The target was UPF0102 protein Chy400_2915 from Chloroflexus aurantiacus.

Target sequence: MPTPKRRLGEVGEQAAAAYLERCGYTIIARNWRCRDGEIDLVAREGDQIVFVEVRTRHDQHALETITLAKQQRLVALAYHYLSAHDLPATTRWRIDVIALTARGGRIVDYDHVIAAVGED

Starting nanobody (VHH), numbered sequentially along the chain: QVQLVESGGGMVQPGGSLRLSCAASGFTVGKSQMSWVRRAPGKGPEWVSVIWLGSGITSYADSVEGRFTISRDNAKNTLYLQMNSLKPEDTALYYCARIKHTPFTRLDYWGQGTQVTVSS

Modelled complex:
């Protein structure tokens, strides 16, 4: 039996994927791994690839922020994904965060942060 | 006005080394995410390496990992690619590029490229 925390993470990723599909995205990969880490979801919106980090928060805890270290890691993972799939370095892509609010083991809210990598 | 000028290419035998330079003007290399990209004959642009702003954390495509090193000299506002153990498959036009993430991730400025030819 998975622990409550692990099961919530799996439910959160499934819920984020369903949310994106309702918004017109196509899910093209889930839990994509390489030597350097994992991307939670890979989706397509039009001609763009969207790499999605899924975060689950309990109750109305403070808004999740992506640390600079995590941003660096996600950017590197995005390029590894392009390389592994023989996609050109000029492919349009972005990194989004979907923050899910959980209460009593259920997802009760979604916050979708588009283009979550900062320029500074 | 942003400008990137690559240099240091040439012809080299397999197993040889080259050091590419990319002189930047109109922006600060150390405050930007920078990438090396290459275009081999008949292929689209391929990601080679990325260096992160500030910290200087680096990542490499699997095909060059362990052989190539991206670095920068902030005092000279210059990006470098040290290429060791060169193979014929490394033959390409090499570009440095600046990465922007808003509204989507793209290479927003490129140099003219510098040719690297690895042949017997």

All structures and outcomes were computed predictions, and none was measured in a laboratory.

## Mutant 1: Leu53Arg

Leu53Arg, in the binder's CDR2, was predicted to favor binding to the target. Leucine had rested against target Asp120 with nothing to offer its carboxylate. Arginine kept that contact and added a salt bridge, so charge pairing probably explained the gain. This mutant became the reference, the best design so far and the base for further mutations.

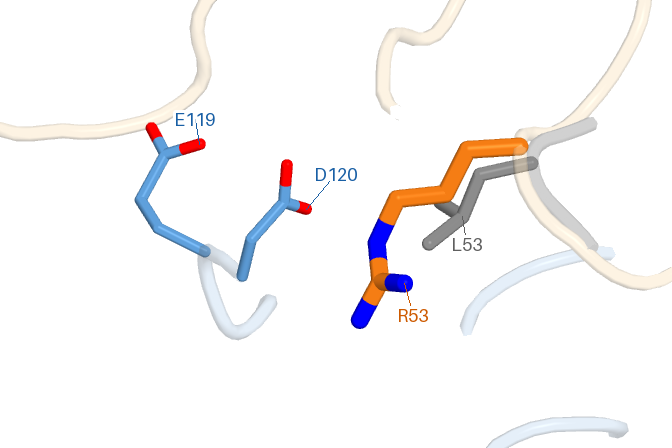
Leu53Arg beside target Glu119 and Asp120, with the old side chain gray, the new one orange and target residues blue. Each close-up shows one of several predicted models, with close polar atoms joined by dashes; a bond that most other predictions lack is treated as absent in the text.

## Mutant 2: Arg53Tyr, Ser59Ile, Thr105Met

After Arg53Tyr, Ser59Ile and Thr105Met, predicted binding was about unchanged. In CDR2, Tyr53 traded the salt bridge for a hydrogen bond to target Glu119, while Ile59 packed against target Ala76. In CDR3, Met105 kept threonine's packing and backbone hydrogen bond with target Trp93. Gains and losses may have cancelled, and the reference stayed.

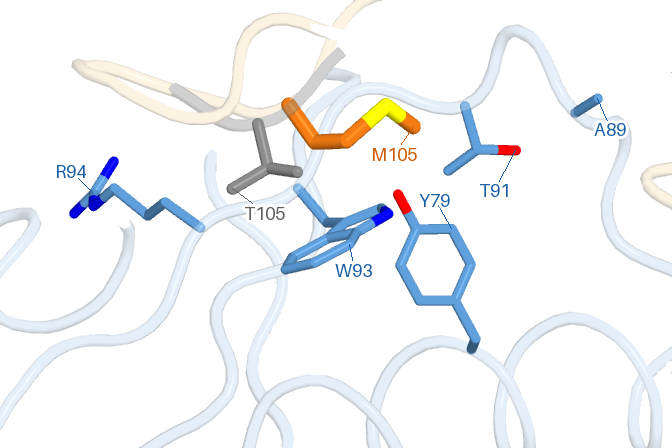
Thr105Met near target Tyr79, Ala89 and Trp93.

## Mutant 3: Trp52His

Under Trp52His, the binder's modelled affinity moved downward. This CDR2 tryptophan had lain across target Leu68, Gln71, Gln72 and Val75, whereas histidine reached only Gln72 and Val75. Binder Ser55 also lost its hydrogen bond to Gln72. The more polar ring may have suited this helical surface less well.

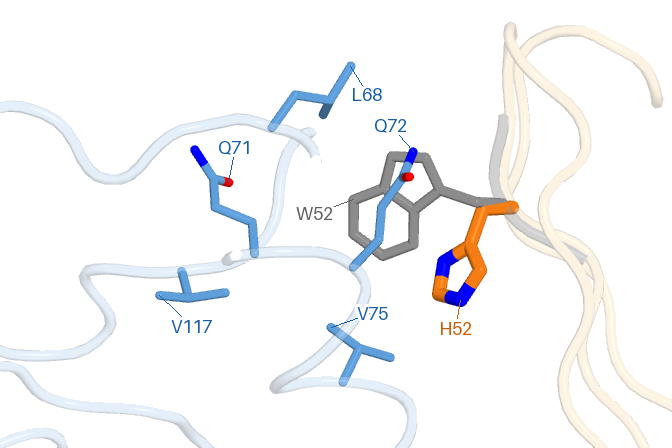
Trp52His near target Leu68, Gln71, Gln72 and Val75.

## Mutant 4: Trp52Leu, Thr105Gly

Predicted binding by the Trp52Leu, Thr105Gly mutant trailed that of the reference. Binder Leu52 touched only target Gln72. Binder Gly105 held the backbone bond to target Trp93 but had no side chain to pack there. Both sites lost packing, so neither mutation could be blamed alone.

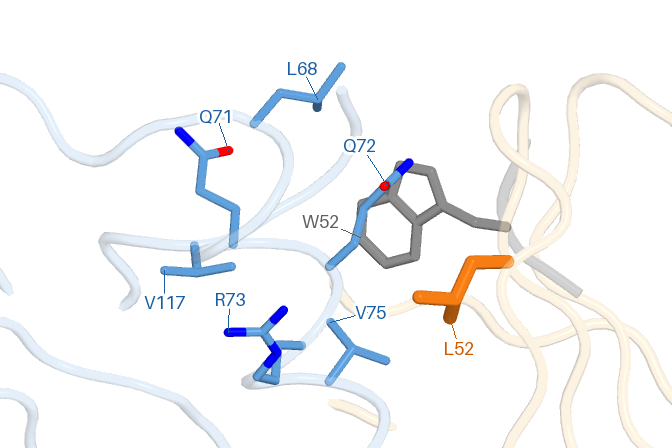
Trp52Leu near target Leu68, Gln72 and Val75.

## Mutant 5: Trp52Phe, Pro103Tyr

The model suggested that Trp52Phe with Pro103Tyr left affinity slightly higher than before. Binder Phe52 gave up target Leu68 and Gln71 but covered Gln72, Val75 and Ala76, a patch with nonpolar surface suited to a phenyl ring. In CDR3, Tyr103 settled against target Ala115, which proline had only grazed. Either change could have supplied the small gain, and both entered the reference.

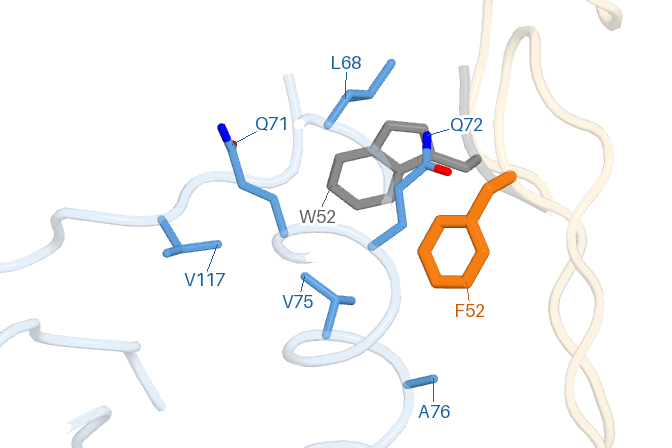
Trp52Phe near target Gln72, Val75 and Ala76.

## Mutant 6: Gln33Tyr, Lys100Arg, Thr102Gly

Set against the reference, the computed affinity of the Gln33Tyr, Lys100Arg, Thr102Gly mutant came out behind. In CDR1, Tyr33 replaced glutamine's hydrogen bonds to target Tyr79 and Glu119 with packing against Val75. In CDR3, Arg100 lost lysine's contact with target Asp120, and Gly102 made only glancing contact. The pose shifted and binder Arg53 lost its salt bridge, so the cost may have been spread over several polar contacts.

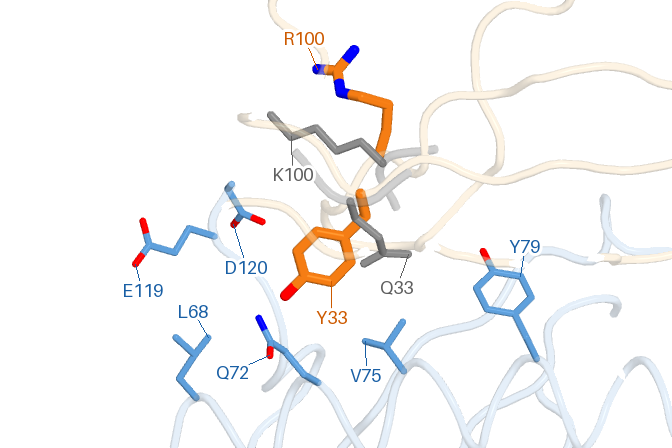
Gln33Tyr and Lys100Arg near target Val75, Tyr79, Glu119 and Asp120.

## Mutant 7: Gln33Arg, His101Lys, Arg106His

Together, Gln33Arg, His101Lys and Arg106His were predicted to disfavor binding. Binder Arg33 still hydrogen-bonded to target Tyr79, but no longer to Glu119. In CDR3, Lys101 left target Trp93 and Glu119 for Arg94 and the Val117 backbone, while His106 moved from target Ala89 and Thr90 to Trp93. Placing lysine beside a positive arginine may have contributed, though no mutation was isolated.

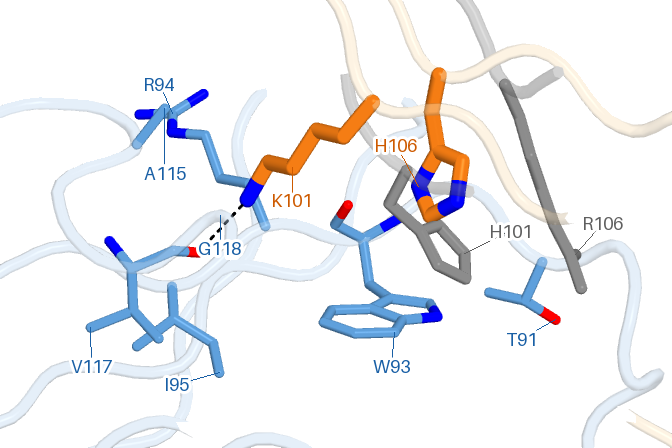
His101Lys and Arg106His near target Trp93, Arg94 and Val117.

## Mutant 8: Phe52Asp

After Phe52Asp, predicted binding was greatly reduced. The phenyl ring had covered target Gln72, Val75 and Ala76, and with aspartate the binder could not be placed reliably, so there were no new contacts to interpret. A plausible cause was the cost of stripping water from a carboxylate beside nonpolar side chains.

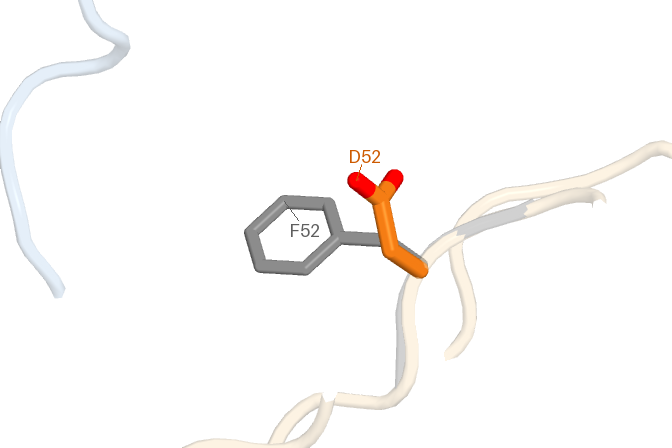
Phe52Asp, with the previous binder laid onto the new pose.

## Mutant 9: His101Leu, Phe104Gly, Thr105Gly

Under His101Leu, Phe104Gly and Thr105Gly, all in CDR3, modelled affinity moved upward. Histidine had hydrogen-bonded to target Trp93 and Glu119. Leucine instead nestled among target Val75, Trp93, Gly118 and Glu119, and its backbone bonded to that of Glu119. Binder Gly105 regained the backbone bond to target Trp93, which threonine had no longer been making, while position 104 stayed marginal.

Nonpolar packing and a more flexible loop may have outweighed the loss of salt bridges from binder Arg53 and Glu65 to target Asp120 and Arg35, respectively. The three mutations entered the reference as a set.

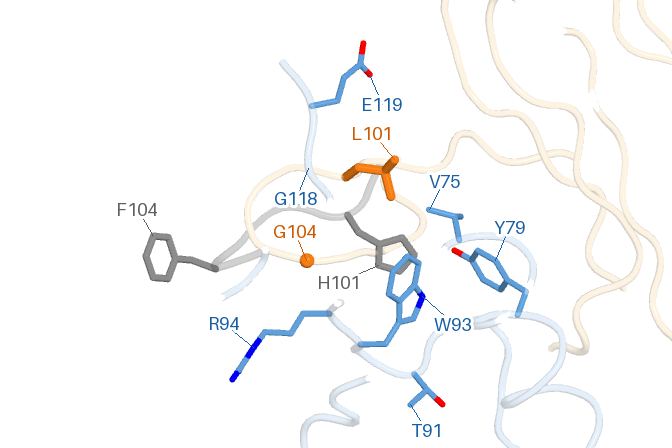
His101Leu and Phe104Gly near target Val75, Trp93, Gly118 and Glu119.

## Mutant 10: Phe52Leu, Asp108Glu

Predicted binding by the Phe52Leu, Asp108Glu mutant fell short of the reference. Binder Leu52 kept target Gln72 but lost Val75 and Ala76, and binder Ser55 lost its bond to Gln72. Neither acid at CDR3 position 108 engaged the target steadily, making position 52 the likelier cause.

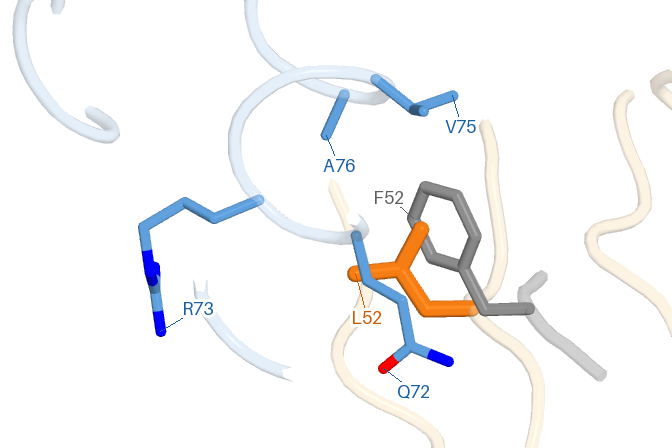
Phe52Leu near target Gln72, Arg73, Val75 and Ala76.

## Mutant 11: Gly105Phe, Arg106Ile

The model suggested that Gly105Phe with Arg106Ile left affinity lower than before. Binder Phe105 kept the backbone bond and packed against target Val75, Trp93 and Val117, but binder Leu101 lost its hold on Val75 and Trp93. The ring appeared to compete with leucine for the same surface. Binder position 106 made no lasting contact before or after.

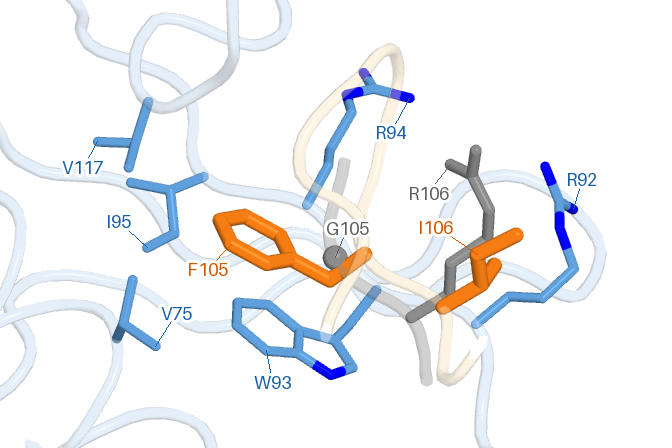
Gly105Phe and Arg106Ile near target Val75, Trp93 and Val117.

## Mutant 12: Gly105Ile

The computed affinity of the Gly105Ile mutant came out behind the reference. Isoleucine lost the backbone bond to target Trp93 and found no steady contact in return, and binder Leu101 also came off Trp93. A β-branched residue restricts the backbone and may have hindered the loop shape that glycine allowed.

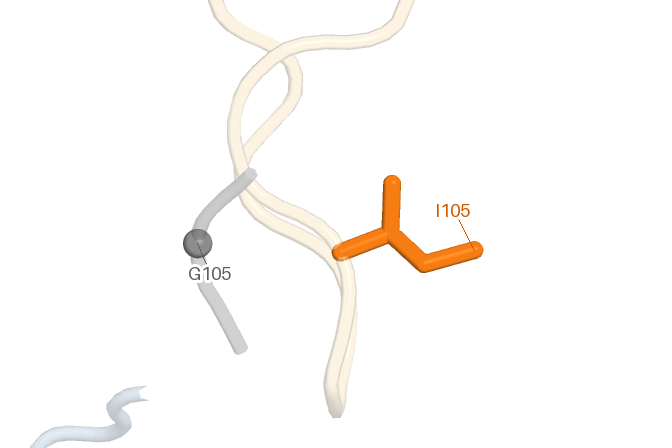
Gly105Ile, with the previous binder laid onto the new pose.

## Mutant 13: Phe52Leu

Phe52Leu alone was predicted to disfavor binding. Leucine again touched target Gln72 without reaching Val75 or Ala76, showing that the decline did not require Asp108Glu. Hydrophobicity was evidently not enough, and the branched side chain probably fitted the helix less well than the flat ring.

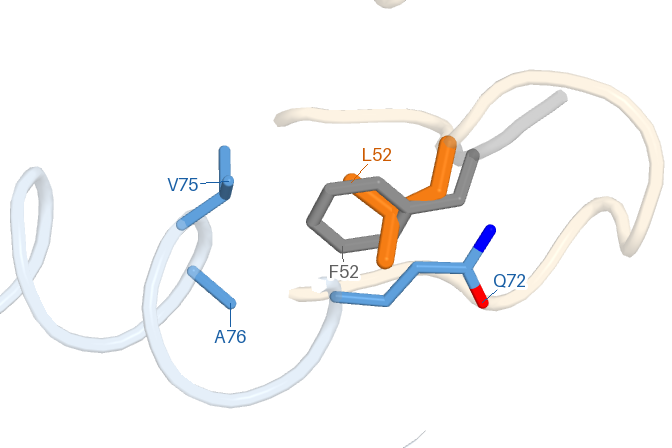
Phe52Leu near target Gln72, Val75 and Ala76.

## Mutant 14: Phe52Leu, Thr102Gly

After Phe52Leu and Thr102Gly, expected binding was reduced. Binder Leu52 reached target Gln72 and Val75, though not Ala76. Binder Gly102 formed a backbone bond with target Val117, and binder Arg53 recovered its salt bridge to target Asp120. These additions did not rescue the leucine mutant, and the contacts alone did not explain why.

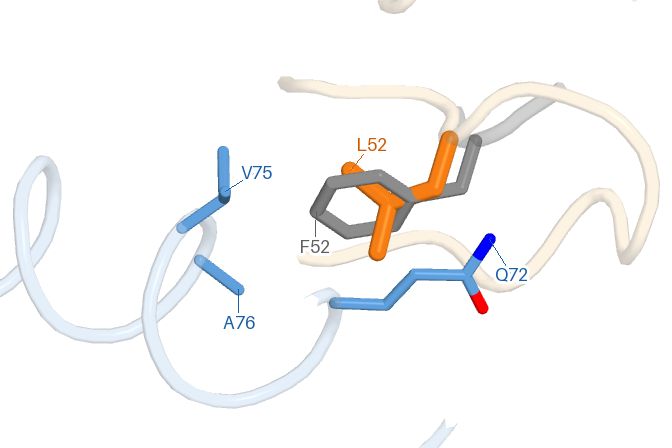
Phe52Leu beside target Gln72, Val75 and Ala76.

## Mutant 15: Gly105Lys

Under Gly105Lys, modelled affinity moved downward. Lysine found no stable partner, and the backbone bond to target Trp93 disappeared. Binder Ile99 and Leu107 also lost their packing against target Tyr79 and Ala89, respectively, suggesting that the long, charged side chain unsettled CDR3 more widely.

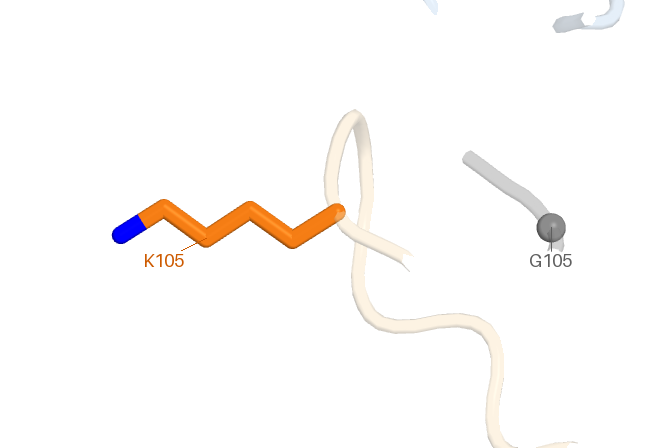
Gly105Lys, with the previous binder laid onto the new pose.

## Mutant 16: Arg53His, Gly105Met, Arg106Asp

Predicted binding by the Arg53His, Gly105Met, Arg106Asp mutant resembled that of the reference. Binder His53 kept the backbone hydrogen bond to target Gln72, and binder position 106 remained unengaged. Binder Met105 lost the bond to target Trp93, but packed against Tyr79 and Ala89 and bonded to Tyr79 through its backbone. Flexible, nonpolar methionine may thus have compensated, although the other mutations could have helped. The reference was retained.

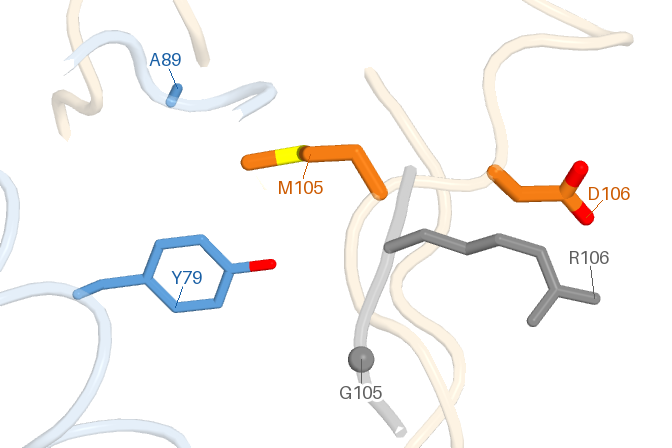
Gly105Met and Arg106Asp near target Tyr79 and Ala89, with the previous binder laid onto the new pose.

## Mutant 17: Phe52Gly

The model suggested that Phe52Gly left affinity about where it was. Glycine gave up the ring's packing and only brushed target Gln72. However, binder Gln33 and Val50 took over target Val75 and Ala76, respectively, and binder Arg53 regained its salt bridge. Removing the side chain may have let neighbors cover the patch, so a ring was not indispensable. The reference kept Phe52.

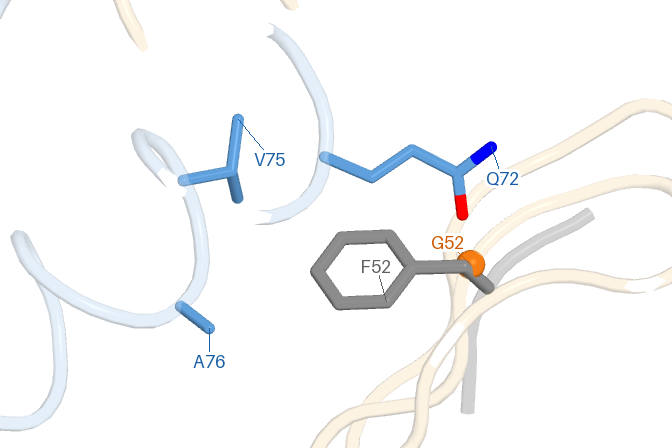
Phe52Gly near target Gln72, Val75 and Ala76.

## Mutant 18: Leu101Asp, Arg106Ile

Set against the reference, the computed affinity of the Leu101Asp, Arg106Ile mutant came out behind. Binder Asp101 lost leucine's packing against target Val75 and Trp93 and brought a negative charge close to target Glu119. Binder Ile106 gained contact with target Arg92, but binder Gly105 lost its backbone bond. Repulsion and lost nonpolar contact were likely causes, though the mutations were not separated.

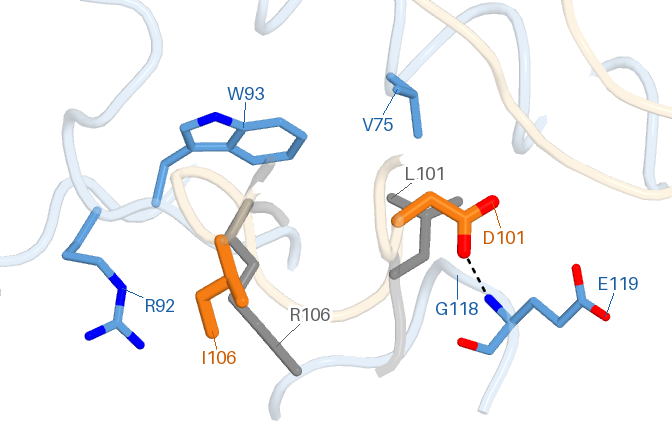
Leu101Asp and Arg106Ile near target Val75, Arg92, Trp93 and Glu119.

## What the predictions favored

Mutant 9 was the best design overall, with a confidently modelled interface and far better predicted binding than the start. It carried Trp52Phe, Leu53Arg, His101Leu, Pro103Tyr, Phe104Gly and Thr105Gly.

Final sequence: QVQLVESGGGMVQPGGSLRLSCAASGFTVGKSQMSWVRRAPGKGPEWVSVIFRGSGITSYADSVEGRFTISRDNAKNTLYLQMNSLKPEDTALYYCARIKLTYGGRLDYWGQGTQVTVSS

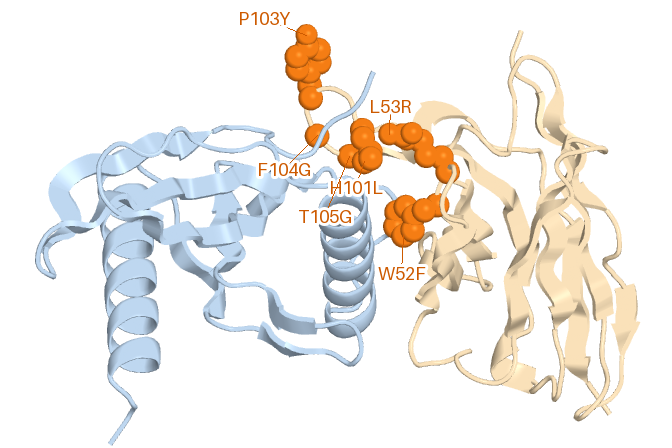
The final complex, with the target pale blue, the binder pale orange and side chains that differ from the start as orange spheres.

Part of the interface rested on binder residues that were never varied. Val37, Pro45, Leu107 and Trp110 met the target loop from Pro88 to Thr90, while binder Trp47 and Ile99 lay against target Tyr79. Binder Ser55 hydrogen-bonded to target Gln72.

In CDR3, the predictions favored a nonpolar leucine at 101, against target Val75 and Trp93, together with glycines at 104 and 105 and backbone bonds to target Glu119 and Trp93. Mutants with a charged residue at 101 fared worse. At 105, isoleucine and lysine were disfavored on their own and phenylalanine in combination, whereas methionine was tolerated alongside other mutations.

In CDR2, the predictions favored covering target Val75 and Ala76 with phenylalanine at 52, though glycine was tolerated when neighbors filled in. Leucine, histidine and above all aspartate were the residues to avoid there. At 53, near the target's acidic end, arginine was preferred to leucine, although its salt bridge was absent from the best design.